Scientist: How does a small helical protein grip a surface that mixes greasy tryptophan and methionine side chains with polar groups, which need new partners once water is pushed aside? That is the problem posed by this site on the Cyclic-phosphate processing Receiver domain-containing protein from Stanwilliamsviridae.

The target sequence, possibly one domain of the protein, is: MRVWLDDLREAPDGWLWLTSSHAAINWLEWARMMNVHPQVWSFDHDLGGDDTSRIVVLWMCEHNFWPVECKVHSANPVGIEWLRGMIQRYAPEGTLK

The starting minibinder, 63 residues long, is: QMTISELAEEILGRFAEALANKDEEEFKRVKEEAFEKLGPKLSDRQRRAFEAFIESLLEELEQ

This is the structural model for those sequences.
Amino acid sequence: MRVWLDDLREAPDGWLWLTSSHAAINWLEWARMMNVHPQVWSFDHDLGGDDTSRIVVLWMCEHNFWPVECKVHSANPVGIEWLRGMIQRYAPEGTLK
Amino acid sequence: QMTISELAEEILGRFAEALANKDEEEFKRVKEEAFEKLGPKLSDRQRRAFEAFIESLLEELEQ
């Protein structure tokens, strides 16, 4: 399963498109209970209004539940740095692409 | 013999396709099939999490 988290840019063909941190966390709660690890998760940082992907990455840290691969496709340089830094530090080695 | 994880992954792929096509009727068909095939295999807690996930996806579709 490949997940595209972005409120504006459409997911590539065959990807699950999620547009909010709320939807992402609901997916992850269910996936963790079912032991279904995403193969790829690609994050935008800004998700509209005050919503961001930061709480999604914090959820992954808290539960130690990570996709096999994490990518960041944001245009926000501060957001990119924050997301990539957290994934690099806390996710298993090789997770961040 | 499909595991619960394999069945869940197949169902998620079908939800993703329905969302990509903005196909509300296919989404509802996948939802019904998921509860029929996967539902009996879920604990009450897993079922509630699944329902919350489905509601989040339905909100995405209606935008």
């Amino acid at each position: 399963m490949r997940v595209w988290l972005d409120d504006l840019r459409e997911a590539p063909d065959g990807w699950l498109w999620l547009t909010s941190s709320h939807a992402a966390i609901n997916w992850l709660e269910w996936a963790r209970m079912m032991n279904v690890h995403p193969q790829v998760w690609s994050f935008d940082h800004d998700l509209g209004g005050d919503d961001t992907s930061r709480i999604v990455v914090l959820w992954m840290c808290e539960h130690n539940f990570w996709p096999v691969e994490c990518k960041v496709h944001s245009a926000n340089p501060v957001g990119i740095e924050w997301l990539r830094g957290m994934i690099q530090r806390y996710a298993p080695e090789g997770t961040l692409k | 013999q499909m595991t619960i994880s394999e069945l869940a992954e197949e169902i998620l792929g079908r939800f993703a396709e329905a969302l990509a096509n903005k196909d509300e009727e296919e989404f509802k068909r996948v939802k019904e099939e998921a509860f029929e095939k996967l539902g009996p295999k879920l604990s009450d807690r897993q079922r509630r999490a699944f329902e919350a996930f489905i509601e989040s996806l339905l909100e995405e579709l209606e935008q």

Colleague: Every structure and binding effect here is computed, not measured. The starting design has no reliable placement on the target, so we cannot assign it contacts. Each round applies a set of swaps to the baseline, the best binder so far.

Scientist: What comes of Leu38→Ala + Ala49→Gln, in the binder's second and third helices?

Colleague: The pair is predicted to bind more weakly, so we keep the start. One swap trims a hydrophobic side chain and the other adds a polar amide, but neither design docks clearly enough to show which matters.

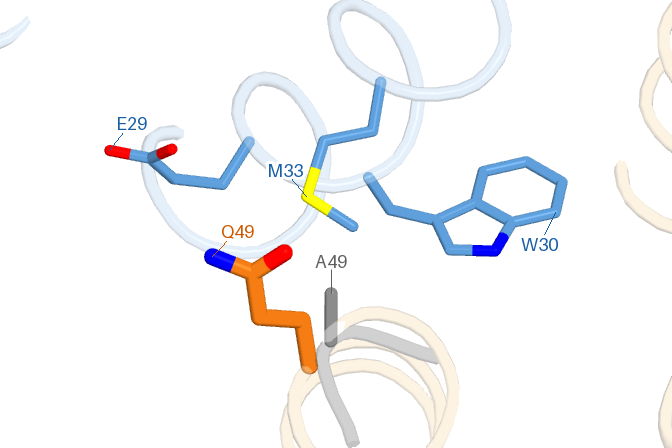
Ala49→Gln with target Glu29, Trp30 and Met33, showing the old side chain in gray, the new in orange and target residues in blue. The close-ups each come from a single predicted structure, whose polar contacts are dashed; the text follows the consensus of the predictions, so the two can differ.

Scientist: And Gln46→Leu + Ala49→Thr, both in the third helix?

Colleague: This version is also predicted to bind more weakly and is dropped. Leucine gives up side-chain hydrogen bonding, and threonine suits helices less than alanine does. These are only possible costs, since the placement remains uncertain.

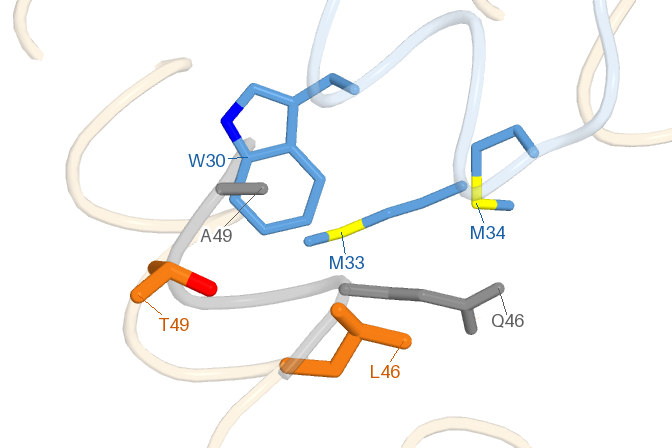
Gln46→Leu + Ala49→Thr with target Trp30, Met33 and Met34.

Scientist: What about Phe50→Tyr + Phe53→Tyr, along that same helix?

Colleague: Predicted binding is weaker, and both phenylalanines stay. Each tyrosine adds a hydroxyl that is costly to bury without a partner, though there are no dependable contacts to confirm that explanation.

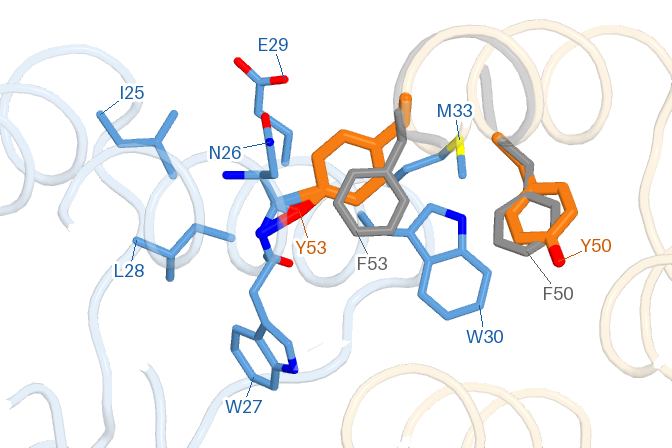
Phe50→Tyr + Phe53→Tyr, with the old binder overlaid on the new pose, beside target residues including Asn26, Trp27 and Trp30.

Scientist: How does Met2→Leu + Ser5→Lys + Glu17→Ala + Arg45→Glu fare?

Colleague: It is predicted to bind about as tightly as the baseline, which stands. The swaps alter the opening loop and redistribute charge on the first and third helices without producing a clear binding mode.

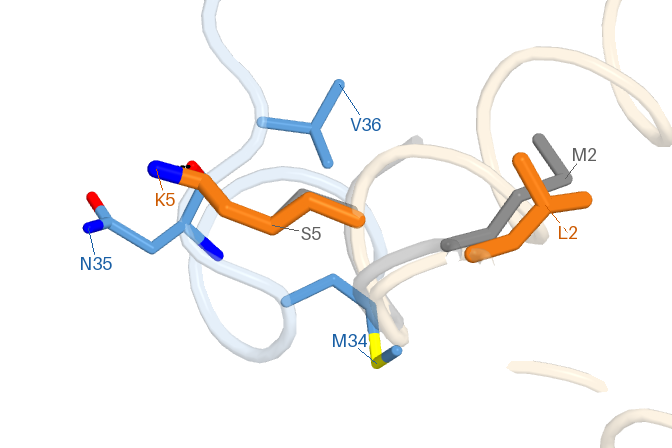
Met2→Leu + Ser5→Lys with target Met34, Asn35 and Val36.

Scientist: Take Ala8→Val + Phe50→Val + Phe53→Leu + Glu60→Ser.

Colleague: That combination is predicted to bind more weakly and is set aside. The third helix loses two aromatic rings and a charge, while the first gains a branched side chain. With the interface unresolved, I cannot single out a cause.

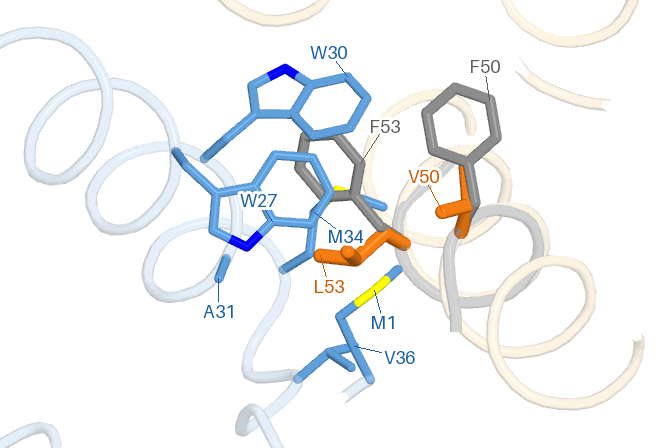
Phe50→Val + Phe53→Leu, with the old binder overlaid on the new pose, beside target residues including Trp27, Trp30 and Met34.

Scientist: What happens with Ala8→Gly + Glu9→Gly + Leu19→Met + Phe53→Trp?

Colleague: The binder is expected to hold more weakly, so none is kept. Adjacent glycines may loosen the first helix, but that is an inference from general chemistry, with no trustworthy complex behind it.

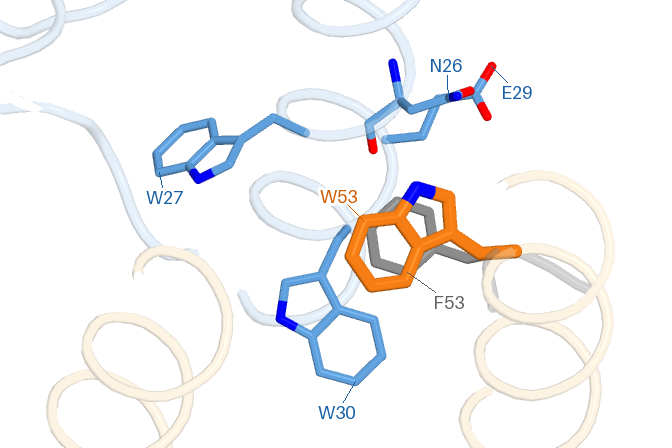
Phe53→Trp, with the old binder overlaid on the new pose, beside target Asn26, Trp27, Glu29 and Trp30.

Scientist: And Arg45→Phe + Ser56→Tyr?

Colleague: Weaker binding is predicted, leaving the baseline in place. Both swaps put aromatic rings at polar positions of the third helix, yet the binder still finds no definite seat on the target.

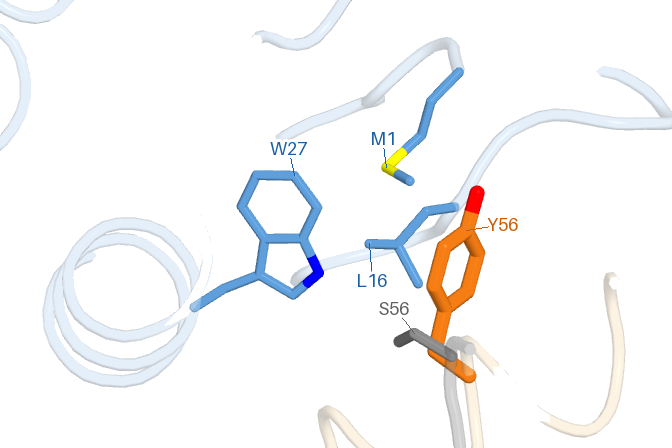
Ser56→Tyr, with the old binder overlaid on the new pose, beside target Met1, Leu16 and Trp27.

Scientist: What about Ile4→Val + Ser5→His + Ala8→Thr + Gln63→Ser?

Colleague: Predicted binding is essentially unchanged, and the swaps are not carried forward. Reshaping the start of the first helix and the chain's tail this way leaves the docking unsettled.

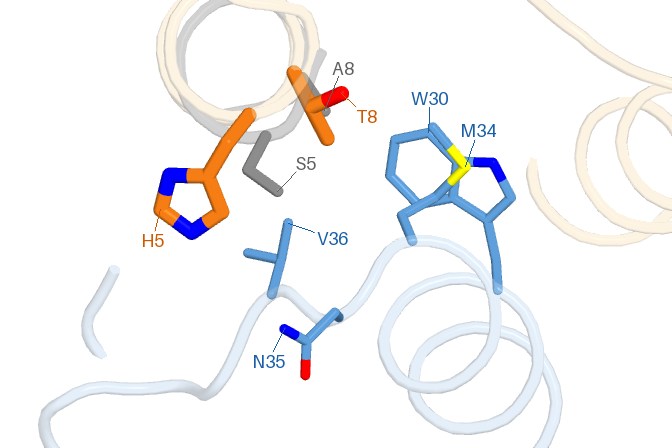
Ser5→His + Ala8→Thr with target Trp30, Met34, Asn35 and Val36.

Scientist: How does Glu33→Asp + Glu55→Lys compare?

Colleague: It is predicted to bind much as the baseline does, so nothing is adopted. An acid in the second helix shortens and a charge in the third reverses, with no reliable contacts for either.

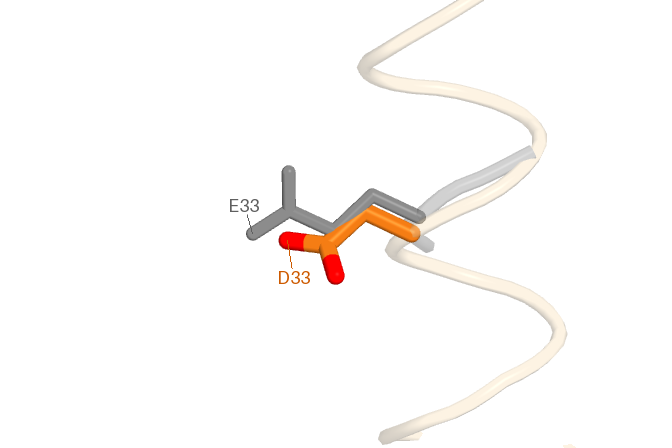
Glu33→Asp, with no target residue near enough to draw.

Scientist: Then Ser5→Leu + Leu42→Phe?

Colleague: This design is predicted to bind more weakly and is discarded. It adds hydrophobic bulk to the first helix and to the loop before the third, but its position is too uncertain to explain the loss.

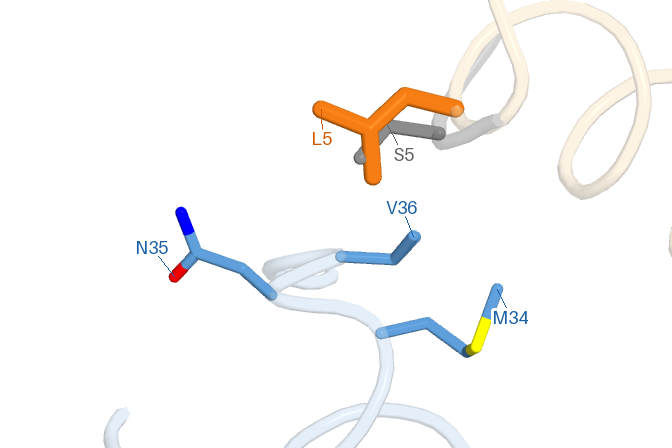
Ser5→Leu with target Met34, Asn35 and Val36.

Scientist: What does Ala8→Tyr + Arg45→Phe + Phe53→Trp + Leu57→Glu do?

Colleague: It weakens predicted binding, and the baseline holds. The large rings could crowd their neighbors, or replacing leucine with an acid could disturb the binder's own packing. No credible pose distinguishes these possibilities.

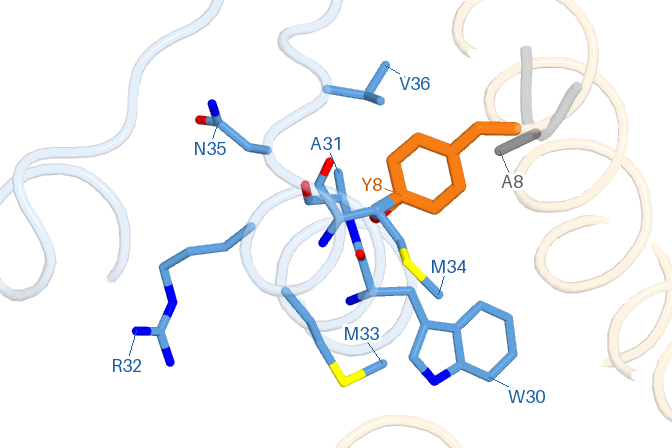
Ala8→Tyr with the target stretch from Trp30 to Val36.

Scientist: And Leu19→Met + Phe53→Tyr, in the first and third helices?

Colleague: The pair is predicted to bind more weakly and is dropped, again without a settled pose. Every round replacing binder Phe53 so far loses ground. That hints at a preference for phenylalanine, although other swaps always accompany the change.

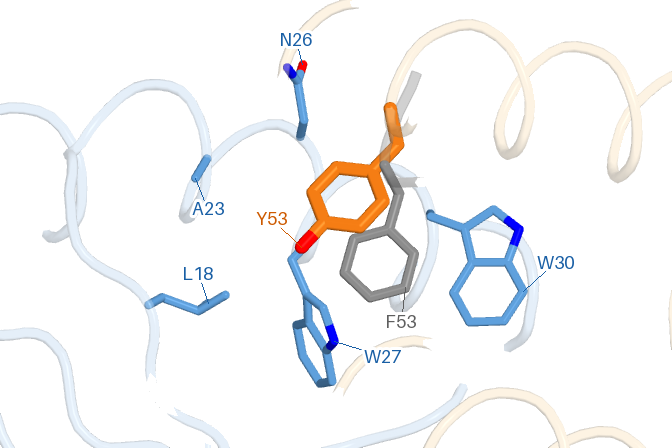
Phe53→Tyr with target Leu18, Ala23, Asn26, Trp27 and Trp30.

Scientist: What comes of Ile4→Ala + Glu60→Gln?

Colleague: This design is predicted to bind far more tightly and becomes the baseline. There is now a definite interface to read. Binder Gln60, late in the third helix, hydrogen-bonds to the backbone of target Trp17 and Thr19. It also hydrogen-bonds to the Thr19 side chain and rests against Leu18 and Thr19. Binder Ala4, in the first helix, only grazes target Met34.

Glutamine's amide can both donate and accept hydrogen bonds, whereas charged glutamate only accepts, and the serine of the earlier round has less reach. That plausibly suits this exposed backbone. Still, shrinking position 4 could relieve crowding, so neither swap earns the credit alone.

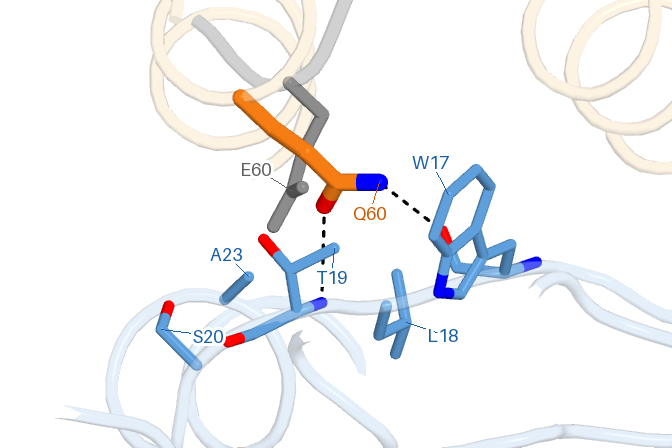
Glu60→Gln with target Trp17, Leu18, Thr19, Ser20 and Ala23.

Scientist: From that baseline, what about Leu12→Thr + Phe35→Tyr?

Colleague: The result is predicted to bind more tightly, and both swaps carry forward. In the first helix, binder Leu12 lies against target Met1, Trp27 and Trp30. The smaller Thr12 keeps Met1 and Trp27 but gives up Trp30, while binder Ala8 gains contact with target Met34.

Position 35, in the second helix, has no consistent target contact with either ring. Perhaps the helices settle a little differently, but the contacts alone do not clearly explain the gain.

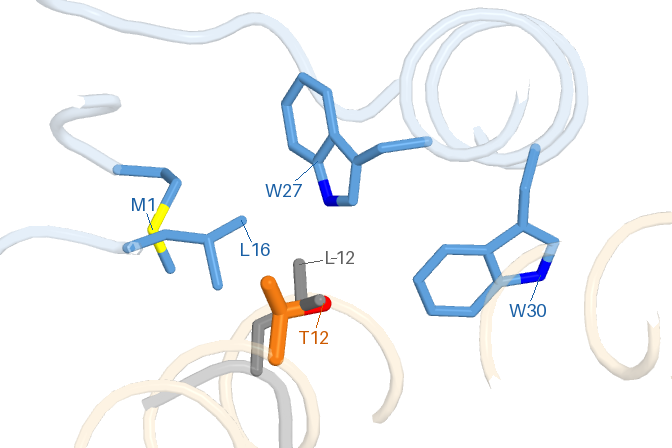
Leu12→Thr with target Met1, Leu16, Trp27 and Trp30.

Scientist: How does Leu42→Met + Arg45→Glu + Ala49→Lys + Ala52→Asn fare?

Colleague: Tighter binding is predicted, making this the new baseline. In the binder's loop, Leu42 touches target Met34, whereas the flexible Met42 reaches Trp30 too. In the third helix, Lys49 keeps alanine's contacts with target Trp30 and Met33 and adds packing and a salt bridge with Glu29. Lysine seems well matched here, with a hydrocarbon stem for the greasy residues and a positive tip for the acid.

Binder Asn52 retains the backbone hydrogen bond to target Asn26 and now also nestles against it. Glu45 leans on target Met33 just as arginine does, and the same swap appears in an earlier neutral round. The added contacts may explain the gain, but none is isolated.

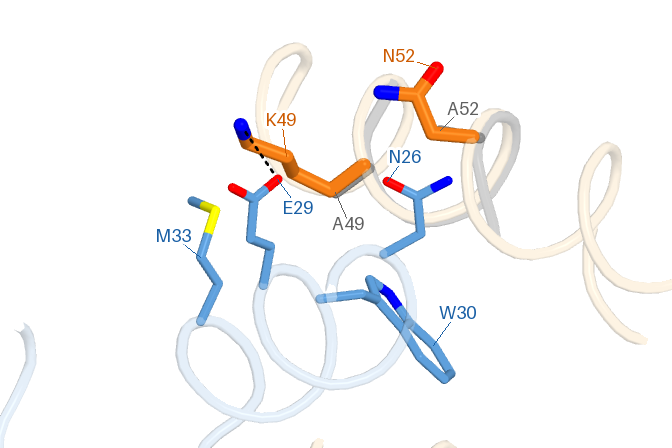
Ala49→Lys + Ala52→Asn with target Asn26, Glu29, Trp30 and Met33.

Scientist: And Ala4→Leu + Met42→Val + Phe50→Trp + Phe53→Trp?

Colleague: That design is predicted to bind far more weakly, so the baseline stays. Binder Leu4 makes fuller contact with target Met34, but Val42 loses Trp30 and keeps only Met34. The new tryptophans meet the same target residues as the phenylalanines: Trp30 for position 50, and Asn26, Trp27 and Trp30 for position 53.

Elsewhere, binder Ser5 loses its hydrogen bonds to the backbone of target Met34 and Asn35, and binder Leu38 comes away from Trp30. Extra bulk may be wedging the surfaces apart, though the shorter Val42 could share the blame.

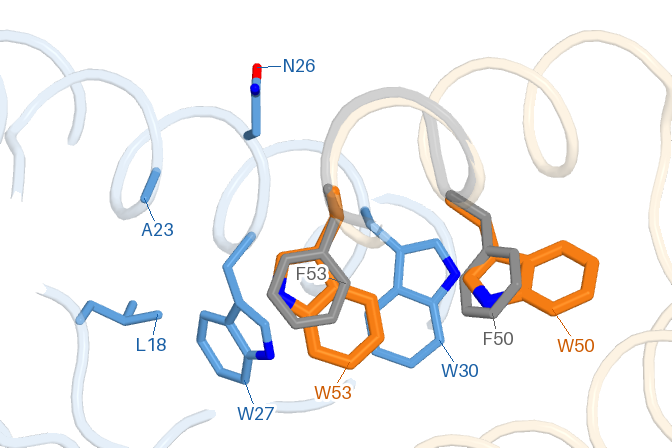
Phe50→Trp + Phe53→Trp with target Leu18, Ala23, Asn26, Trp27 and Trp30.

Scientist: Which design comes out best overall?

Colleague: The one carrying Ile4→Ala + Leu12→Thr + Phe35→Tyr + Leu42→Met + Arg45→Glu + Ala49→Lys + Ala52→Asn + Glu60→Gln. It is predicted to bind far more tightly than the start, with a confidently modelled interface.

Its sequence is: QMTASELAEEITGRFAEALANKDEEEFKRVKEEAYEKLGPKMSDEQRRKFENFIESLLEQLEQ

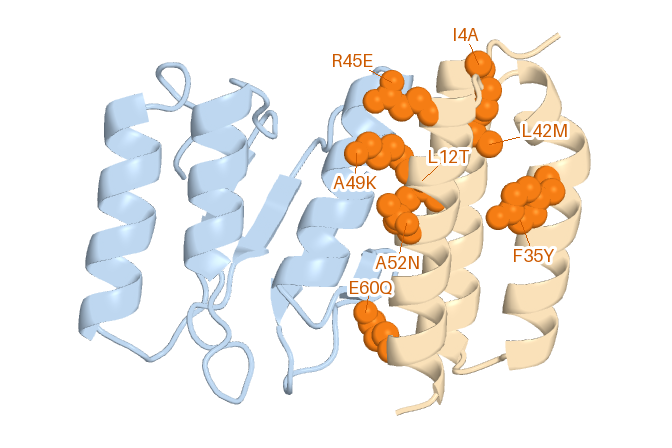
The whole final complex, with the target pale blue, the binder pale orange and side chains that differ from the start as orange spheres.

Scientist: So what does this target want from a binder?

Colleague: The predictions favor a fitted hydrophobic center. Binder Ala8, Leu38, Met42, Phe50 and Phe53 gather around target Trp30, with Ala8 and Met42 also covering Met34. Binder Thr12 and Phe53 meet target Trp27, and Ala16 meets target Leu16.

Around that center, they favor matched polar groups: an amide at binder position 60 for target Trp17 and Thr19, lysine at 49 for target Glu29, and Asn52 and Ser56 beside target Asn26. Binder Ser5 and Gln46 supply hydrogen bonds to the target backbone from Met33 to Asn35.

They disfavor combinations that replace the binder's phenylalanines at 50 and 53, add large hydrophobic groups at 4, 5 or 8, or put glycines in the first helix. Because the swaps always come in groups, these preferences are inferences, but they point to keeping the central rings, leaving room around them and giving the target's polar edge suitable partners.